Target, ABC-three component system protein from Bacillales (possibly one domain of it): MHDQVVDYYLMVRDQFKELDTISPYQFEKIATQVKGCYLTLIETNENQEEVFSMLVVWLNEKTGKISQPACEIIISFFIQNCEVFS
Starting binder, a minibinder of 68 residues: SERERRALRKRIEAAEEVQRDITSLIRRQIEESPGDGEKREGRKRRLEYLQKRFRRALAALRERLEAA

Predicted complex (target, then binder):
């Protein structure tokens, strides 16, 4: 689990250089927050599109430096991993 | 089980953290909105809606935690 998040961080950082300012620790914490929040909200039949949009806004504000398109890709990846459960 | 309880607590904590951040953001946006235009009222309605949805979802998780 720890290694998966680090591997993903390195891959996304390669695509979005603005992530150079975010430590692997911060990225792992963000992943935990996104997965927990997403799972919590969709279990009560929340609109998935609405939850996605809220999380993108949240990430953009929390980081201050990561563009909205980059946030969309990052949140999409975290949500996909939530749904592919092993 | 103890593993299930720990997982539920982590989900509750994660959701509460996002709720606090998003709520603070929307409140700040309301305070920065000039006058009482339609944008300001729309943000107030969005805040009420999001808080209601978080409340419902977190209540469901807390019930599961008590039963676990």
């Amino acid at each position: 689990m720890h290694d998966q998040v680090v591997d993903y961080y390195l891959m996304v950082r390669d695509q979005f250089k603005e992530l150079d300012t975010i430590s692997p620790y911060q990225f792992e914490k963000i992943a935990t927050q996104v997965k927990g929040c997403y799972l919590t909200l969709i279990e009560t039949n929340e609109n998935q599109e609405e939850v996605f949009s809220m999380l993108v806004v949240w990430l953009n504000e929390k980081t201050g430096k990561i563009s909205q398109p980059a946030c969309e890709i990052i949140i999409s990846f975290f949500i996909q991993n939530c749904e592919v459960f092993s | 089980s103890e593993r299930e309880r720990r997982a539920l607590r982590k989900r509750i904590e994660a959701a509460e953290e996002v709720q606090r951040d998003i709520t603070s953001l929307i409140r700040r946006q309301i305070e920065e909105s000039p006058g009482d235009g339609e944008k300001r009222e729309g943000r107030k309605r969005r805040l009420e809606y999001l808080q209601k949805r978080f409340r419902r979802a977190l209540a469901a998780l807390r019930e599961r935690l008590e039963a676990a």

Where does the binder sit? Two of its helices lie against a mostly helical face of the target. In the middle, the target offers greasy side chains: Cys37, Leu41, Met54 and Trp58. Around them are polar Gln33, Thr40 and Asn45, the acids Glu43, Glu46, Glu50 and Glu61, and the basic Lys62. In the starting design, binder helix 1 supplies Val18, Asp21 and Ile22 near Trp58, while helix 2 supplies Phe54 to the greasy centre and several arginines to the acids.

How is any of this known? The structures are computed, and every effect on binding described here is a model's prediction, not a laboratory result. Each design below is compared with the working design, meaning the best one so far.

## Alanine 14 and arginine 53

I'm worried that mutating alanine 14 to asparagine and arginine 53 to tyrosine might wreck binding. Should I be?

Yes, binding is predicted to worsen by a wide margin, so the working design stays. Its Ala14 packs against the target's Gln33 and Gly36, and its Arg53 forms salt bridges with Glu46 and Glu50. With both mutations, the model finds no placement it trusts, so there are no new contacts to read. Asparagine is bulkier and more polar than alanine, which may not suit the spot beside Gly36, but the two mutations can't be judged separately.

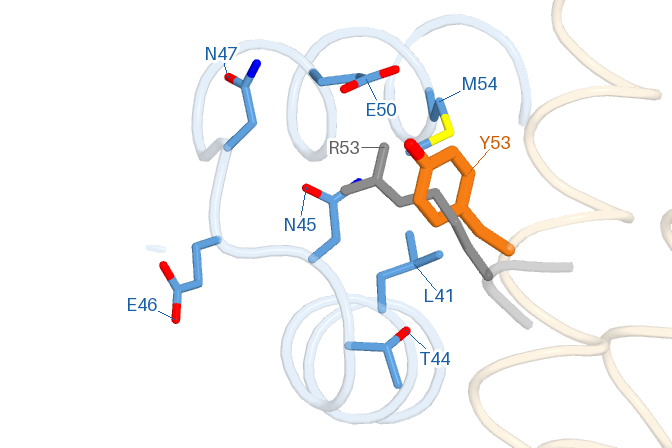
Arginine 53 to tyrosine, with the old side chain in gray, the new one in orange, and the target's Leu41, Thr44, Asn45, Glu46, Asn47, Glu50 and Met54 in blue. In every panel, a dashed line is a polar contact in that particular model; the discussion ignores those that don't recur across predictions.

## Alanine 57

Would the alanine 57 to glycine variant outcompete the working design for the target?

No, it would plausibly lose, according to the prediction, and the working design is kept. Ala57, on binder helix 2, packs against the target's Thr40 and Leu41. Once it is glycine, the model no longer gives a reliable pose. Glycine has no side chain to make that packing, which may be part of the reason.

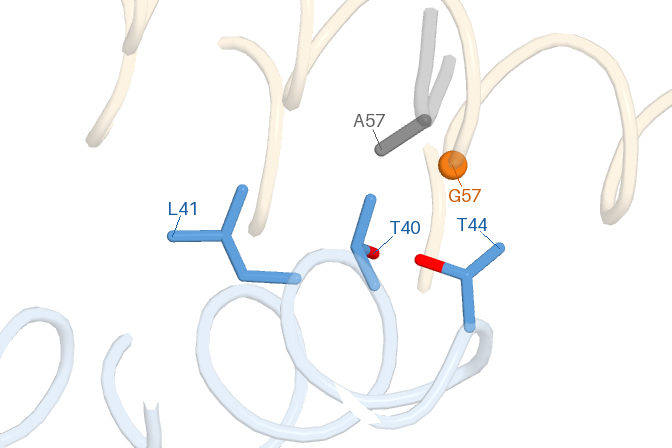
Alanine 57 to glycine, shown with the target's Thr40, Leu41 and Thr44.

## Aspartate 21 and arginine 56

Does mutating aspartate 21 to lysine and arginine 56 to proline confer improved recognition of the target?

No, predicted recognition worsens greatly, and neither mutation is carried forward. In the working design, Asp21 hydrogen-bonds to and packs on the target's Trp58 and makes a salt bridge with Lys62, while Arg56 pairs with Glu46. The double mutant has no dependable pose. Lysine would bring a like charge towards Lys62, and proline is a poor fit inside a helix, so either change could be to blame.

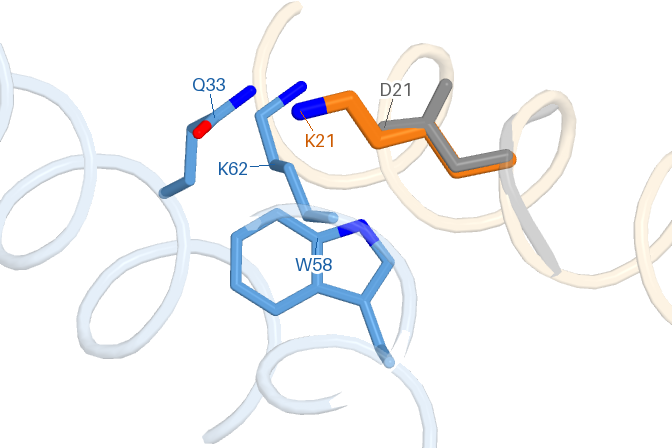
Aspartate 21 to lysine, with the variant laid onto the earlier design's pose, shown with the target's Gln33, Trp58 and Lys62.

## Arginine 53

I'm worried that mutating arginine 53 to glutamine might wreck binding. Should I be?

No, it is predicted to enhance it, and this becomes the working design. Arg53 gives up its salt bridges with the target's Glu46 and Glu50, and Gln53 packs on Asn45 instead. Elsewhere, the binder's Arg11 gains a hydrogen bond to Thr40, Arg46 a salt bridge with Glu50, and Leu50 packing on Met54, while Tyr49 loses its hydrogen bond to Glu50. Uncharged, polar glutamine may simply be a better neighbour for polar Asn45.

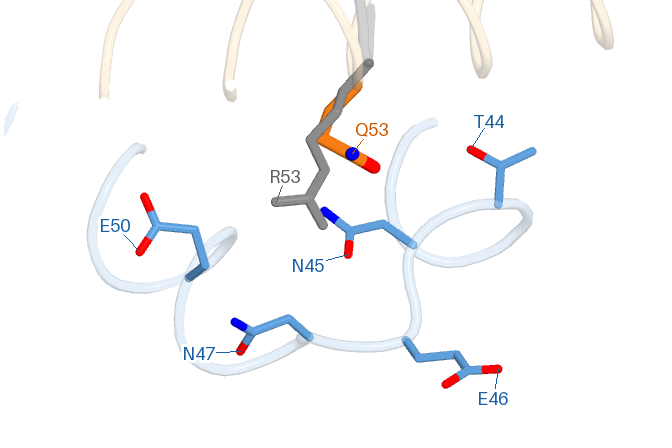
Arginine 53 to glutamine, shown with the target's Thr44, Asn45, Glu46, Asn47 and Glu50.

## Aspartate 21 and leucine 50

Would a variant with aspartate 21 to glutamine and leucine 50 to alanine outcompete the working design for the target?

No, it would plausibly lose, and the predicted gap is large. The working design stays. Asp21 serves the target's Trp58 and Lys62, and Leu50 packs on Met54. With both replaced, no pose can be relied on. Glutamine has no charge to pair with Lys62 and alanine offers less greasy surface to Met54. Either loss may matter, and this design can't say which matters more.

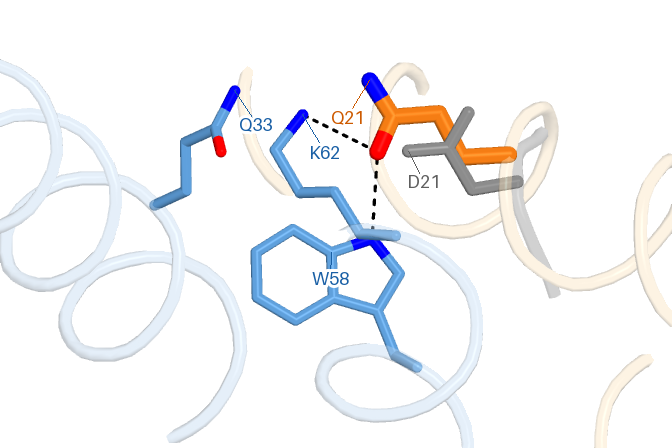
Aspartate 21 to glutamine, shown with the target's Gln33, Trp58 and Lys62.

## Leucine 50

Does mutating leucine 50 to isoleucine confer improved recognition of the target?

No, recognition is predicted to worsen, and leucine is retained. Leu50, on binder helix 2, packs on the target's Met54, whereas Ile50 holds no lasting contact with the target. The two side chains are equally greasy and have the same number of atoms, so the difference probably lies in their shape.

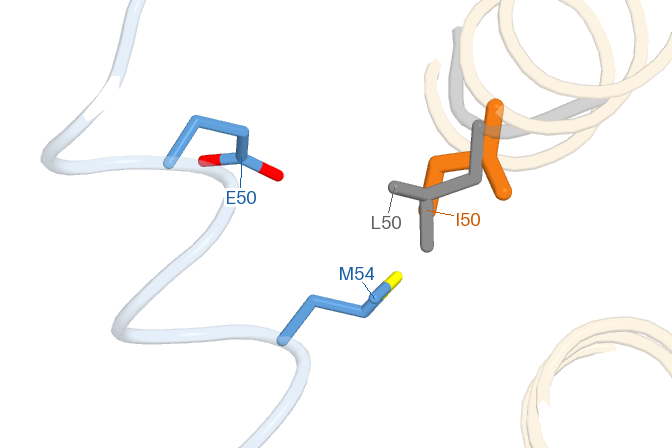
Leucine 50 to isoleucine, shown with the target's Glu50 and Met54.

## Arginine 64

I'm worried that mutating arginine 64 to lysine might wreck binding. Should I be?

Yes, binding is predicted to worsen, so the working design keeps its arginine. Yet Lys64 still makes the salt bridge with the target's Glu43 that Arg64 makes. The only listed loss is elsewhere, where the binder's Arg11 no longer hydrogen-bonds to Thr40. The positive charge is preserved, and the contacts don't really explain the drop.

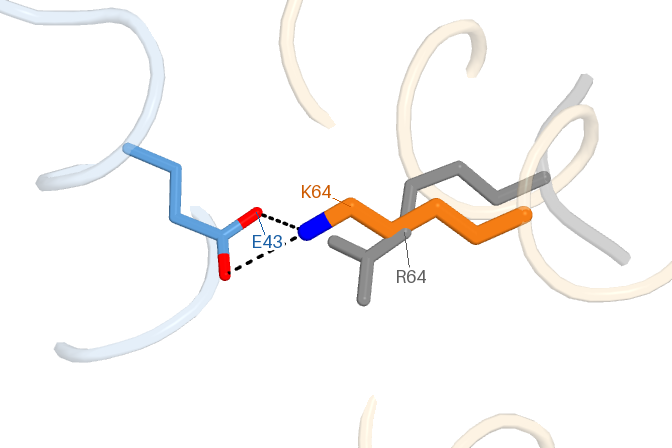
Arginine 64 to lysine, shown with the target's Glu43.

## Glutamate 17 and tyrosine 49

Would a variant with glutamate 17 to arginine and tyrosine 49 to histidine outcompete the working design for the target?

No, the prediction is that it would plausibly lose, and both mutations are dropped. Glu17 hydrogen-bonds to the target's Gln33, but Arg17 makes only slight contact there. Tyr49 packs on Glu50, while His49 hydrogen-bonds to it. Other binder residues lose ground: Arg11 its hydrogen bond to Thr40, Arg46 its salt bridge with Glu50, and Gln53 its packing on Asn45. The new histidine bond may be too little to offset these losses, though the share of each mutation is unknown.

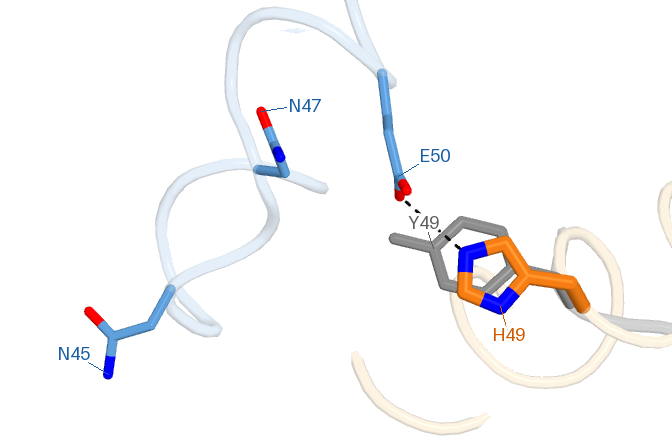
Tyrosine 49 to histidine, shown with the target's Asn45, Asn47 and Glu50.

## Leucine 25 and phenylalanine 54

Does mutating leucine 25 to methionine and phenylalanine 54 to tyrosine confer improved recognition of the target?

No, predicted recognition worsens, and the working design stands. Leu25 packs on the target's Glu61, and Met25 reaches Trp58 and Lys62 as well. Phe54 packs on Cys37, Leu41 and Met54, while Tyr54 trades Met54 for Thr40. The whole binder shifts. Gln29 and Arg43 gain polar contacts with Glu61 and Arg46 packs on Val57, but Arg11 loses its contacts with Leu39 side-chain packing and Thr40, and Ala14 loses Gly36. Tyrosine's polar hydroxyl may be less welcome than plain phenylalanine among greasy neighbours, though the methionine could also contribute.

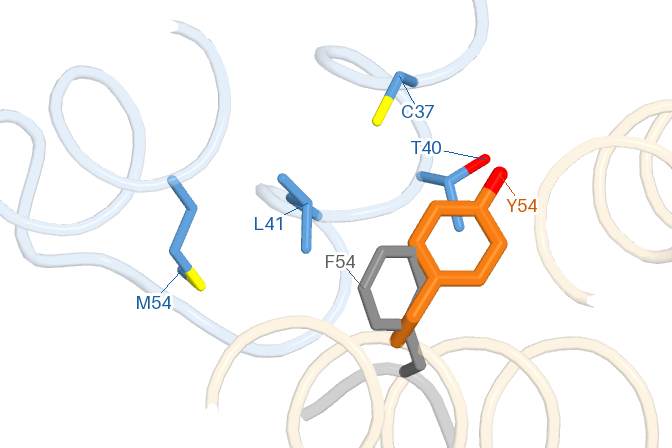
Phenylalanine 54 to tyrosine, shown with the target's Cys37, Thr40, Leu41 and Met54.

## Alanine 60

I'm worried that mutating alanine 60 to glycine might wreck binding. Should I be?

Yes, binding is predicted to worsen, and alanine stays. There is little contact to lose: Ala60 only grazes the target's Thr44, and Gly60 has no lasting contact at all. Glycine tends to loosen helices, so the harm may come through the binder's own helix 2 more than through the interface.

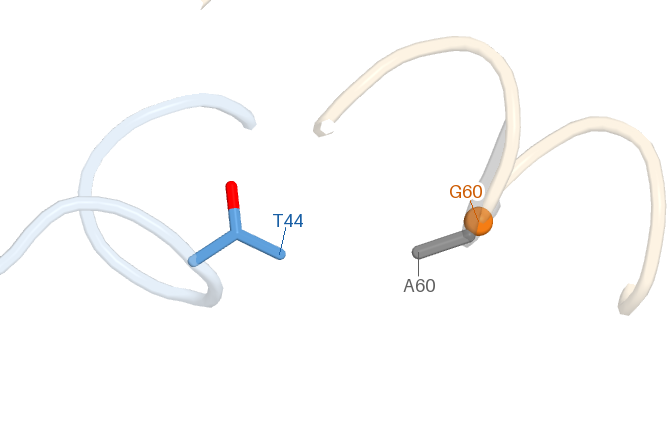
Alanine 60 to glycine, shown with the target's Thr44.

## Alanine 15 and leucine 25

Would a variant with alanine 15 to valine and leucine 25 to proline outcompete the working design for the target?

No, it would plausibly lose, by a large predicted margin, so neither mutation is kept. Ala15 packs on the target's Thr40, and Val15 adds Cys37. Leu25 packs on Glu61, but Pro25 hardly meets it. Glu17 gains a salt bridge with Lys62, while Arg11 loses its packing on Leu39 and its hydrogen bonds to the Leu39 backbone and to Thr40. Proline disfavours helices and may disturb helix 1, but valine's part can't be ruled out.

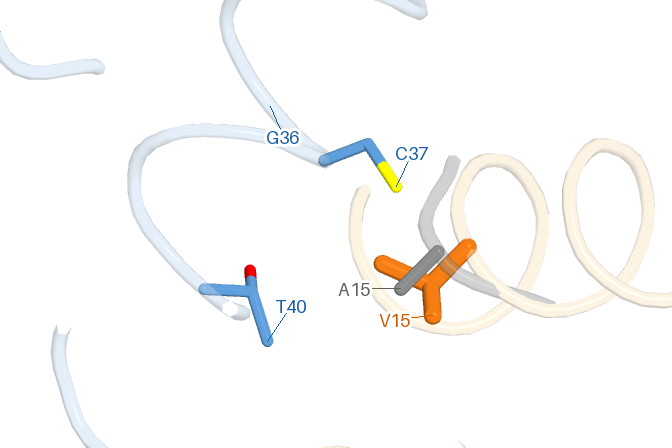
Alanine 15 to valine, shown with the target's Gly36, Cys37 and Thr40.

## Arginine 46 and alanine 57

Does mutating arginine 46 to tyrosine and alanine 57 to glycine confer improved recognition of the target?

Yes, recognition is predicted to improve, and the pair enters the working design. Arg46 gives up its salt bridge with the target's Glu50, and Tyr46 only brushes Glu50 and Met54. Ala57 gives up its packing on Thr40 and Leu41, but the backbone of Gly57 hydrogen-bonds to Thr44. Arg11 now packs on Gly36 and Leu58 on Thr40, though Arg11 loses its hydrogen bonds to Thr40 and the Leu39 backbone. Glycine's lack of a side chain may help its backbone reach Thr44. The same glycine fares worse alone in the starting design, so the gain can't be pinned on either mutation.

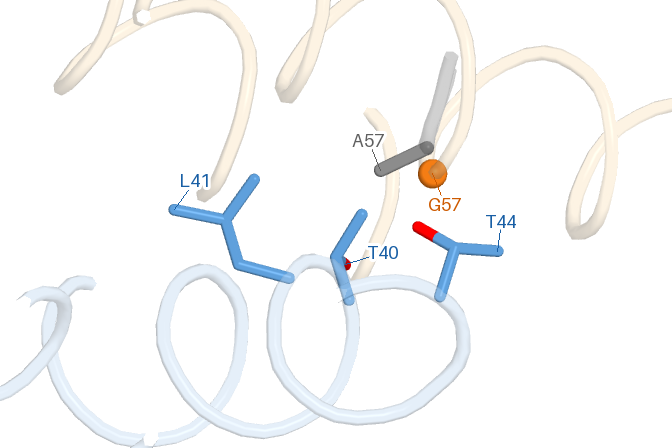
Alanine 57 to glycine, shown with the target's Thr40, Leu41 and Thr44.

## Alanine 14 and tyrosine 49

I'm worried that mutating alanine 14 to glycine and tyrosine 49 to phenylalanine might wreck binding. Should I be?

Yes, binding is predicted to worsen badly, and the working design stays as it is. Ala14 packs on the target's Gln33 and Gly36, while Gly14 makes only faint contact with Thr32 and Gln33. Tyr49 hydrogen-bonds to Asn45 and Glu50 and packs on Glu50. Phe49 keeps the packing but has no hydroxyl for the hydrogen bonds, a likely cost. Gly57 also loses its backbone bond to Thr44. The damage isn't divisible between the two mutations.

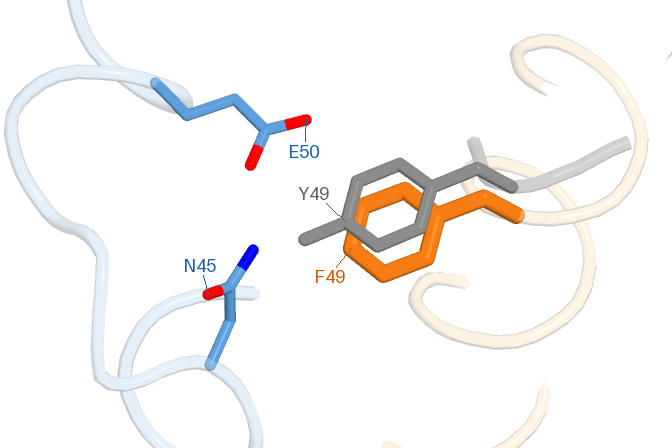
Tyrosine 49 to phenylalanine, shown with the target's Asn45 and Glu50.

## Leucine 61

Would the leucine 61 to phenylalanine variant outcompete the working design for the target?

No, it would plausibly lose, the model predicts, and leucine remains. Leu61 packs on the target's Thr40, and Phe61 touches more, adding Leu39 and Glu43. Elsewhere, however, the binder's Arg11 ends up near the target's Lys35, a like charge, and Gly57 loses its backbone hydrogen bond to Thr44. The larger ring may cost more by disturbing its surroundings than it earns in packing.

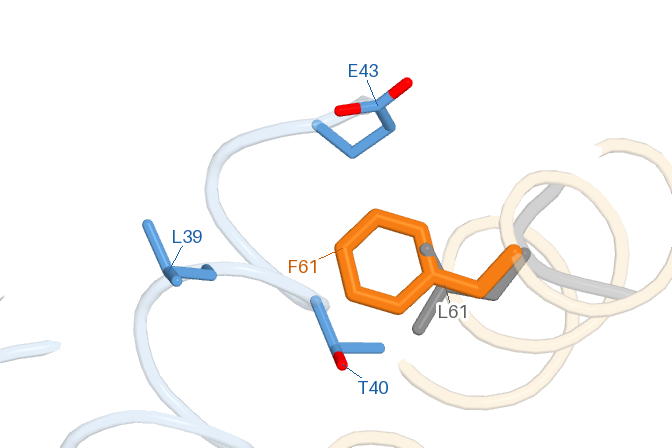
Leucine 61 to phenylalanine, shown with the target's Leu39, Thr40 and Glu43.

## Glutamine 53 and arginine 64

Does mutating glutamine 53 to histidine and arginine 64 to histidine confer improved recognition of the target?

No, recognition is predicted to worsen greatly, and both original residues stay. His53 packs on the target's Asn45 just as Gln53 does. Arg64 makes a salt bridge with Glu43, but His64 scarcely touches it. Ala14 also loses its packing on Gln33. Histidine is mostly uncharged at neutral pH, so it is probably a weaker partner for Glu43, although the change at 53 may add to the harm.

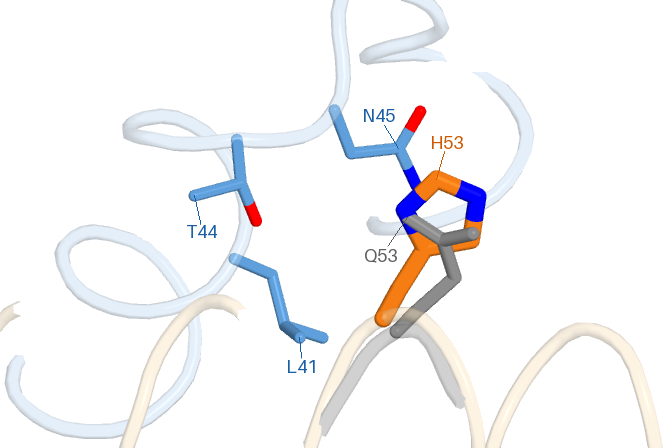
Glutamine 53 to histidine, shown with the target's Leu41, Thr44 and Asn45.

## Lysine 10 and glutamine 53

I'm worried that mutating lysine 10 to phenylalanine and glutamine 53 to lysine might wreck binding. Should I be?

Yes, binding is predicted to worsen by a wide margin, and the working design is unchanged. The contacts suggest otherwise. Lys10 hardly meets the target's Thr32, while Phe10 packs on it. Lys53 keeps the packing on Asn45 and adds a salt bridge with Glu50, and Arg11 regains a hydrogen bond to the Leu39 backbone. Nothing listed accounts for the loss, nor shows which mutation causes it.

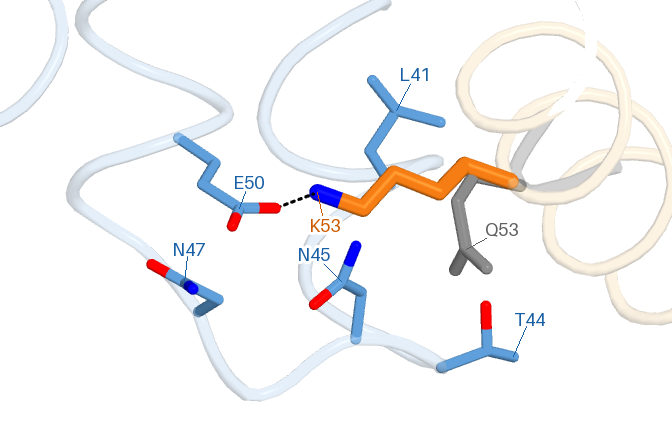
Glutamine 53 to lysine, shown with the target's Leu41, Thr44, Asn45, Asn47 and Glu50.

## Leucine 25 and alanine 60

Would a variant with leucine 25 to isoleucine and alanine 60 to methionine outcompete the working design for the target?

Plausibly not; they are predicted to be about evenly matched, and the working design is kept. Leu25 packs on the target's Glu61, and Ile25 adds Trp58. Ala60 grazes Thr44, whereas Met60 packs on Glu43. Against that, Val18 loses its packing on Met54 and Gly57 its backbone hydrogen bond to Thr44. These gains and losses may roughly cancel.

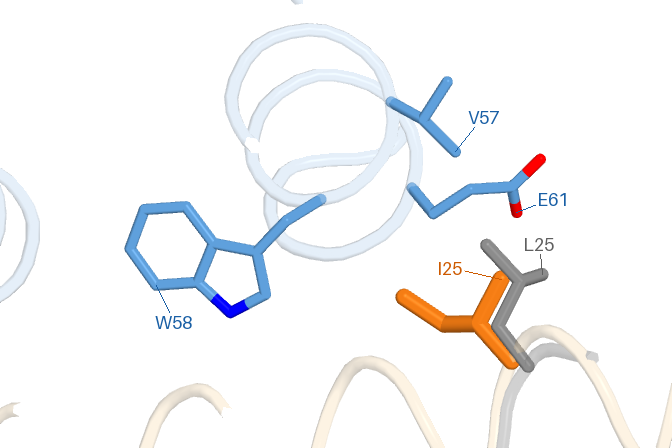
Leucine 25 to isoleucine, shown with the target's Val57, Trp58 and Glu61.

## Leucine 50 and arginine 56

Does mutating leucine 50 to tyrosine and arginine 56 to glutamine confer improved recognition of the target?

No, predicted recognition worsens greatly, and neither mutation is adopted. Tyr50 still packs on the target's Met54, as Leu50 does. Arg56 packs on Thr44, but Gln56 makes only marginal contact. Tyrosine is bulkier and more polar than leucine, which may strain the fit near Met54, but the weaker contact at 56 may matter too.

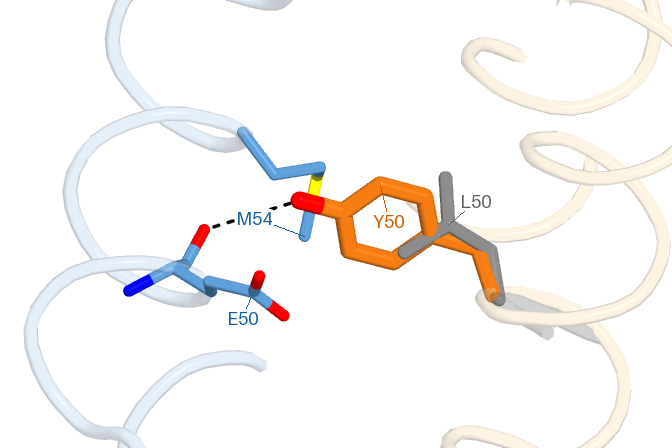
Leucine 50 to tyrosine, shown with the target's Glu50 and Met54.

## Leucine 25 and leucine 61

I'm worried that mutating leucine 25 to glutamine and leucine 61 to valine might wreck binding. Should I be?

No, together they are predicted to enhance it, and both enter the working design. Leu25 packs only on the target's Glu61, while Gln25 packs on Trp58 and Glu61 and hydrogen-bonds to the Trp58 backbone. Val61 keeps Leu61's packing on Thr40. The price is Val18's packing on Met54 and Arg28's salt bridge with Glu61. Glutamine can be both polar and packed here, which may help, but valine's share is unknown.

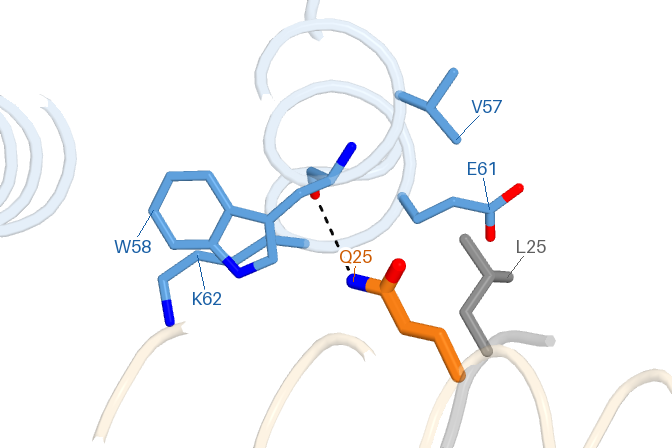
Leucine 25 to glutamine, shown with the target's Val57, Trp58, Glu61 and Lys62.

## Which design is best overall?

It is this last working design, predicted to be far better than the starting one. It carries glutamine 25, tyrosine 46, glutamine 53, glycine 57 and valine 61: SERERRALRKRIEAAEEVQRDITSQIRRQIEESPGDGEKREGRKRYLEYLQKQFRRGLAAVRERLEAA

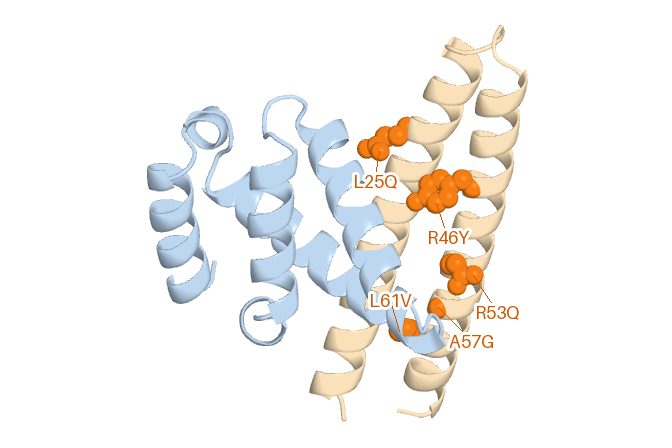
The whole final complex, with the target in pale blue, the binder in pale orange, and the side chains that differ from the start as orange spheres.

## What does this target want from a binder?

Which positions carry the interface? On helix 1, the predictions favor Asp21, which serves the target's Trp58 and Lys62; lysine and glutamine there both appear in designs that fare far worse, though always with a second mutation. Val18 and Ile22 supply greasy packing around Trp58, and small Ala14 sits by Gln33 and Gly36. At 25, glutamine belongs to a winning pair, isoleucine to an even one, and methionine and proline to losing ones.

What does helix 2 need? Leucine at 50, facing Met54, is favored: isoleucine loses on its own, and alanine and tyrosine lose in company. Phe54 fills the greasy centre. Tyr49 offers both packing and a hydrogen bond to Glu50. Glutamine at 53 beats arginine in a direct comparison, and Arg64 beats lysine opposite Glu43, even though lysine keeps the charge.

What should be avoided? Proline within the helices looks risky, as does glycine at 60. Glycine at 57 depends on context, losing alone but winning later beside tyrosine 46. Phenylalanine at 61 loses despite touching more of the target, while valine is part of a winning pair. So extra contacts, or even an extra salt bridge, don't guarantee a better prediction. The predictions favor side chains that match their neighbours in size, polarity and charge without disturbing the rest of the interface.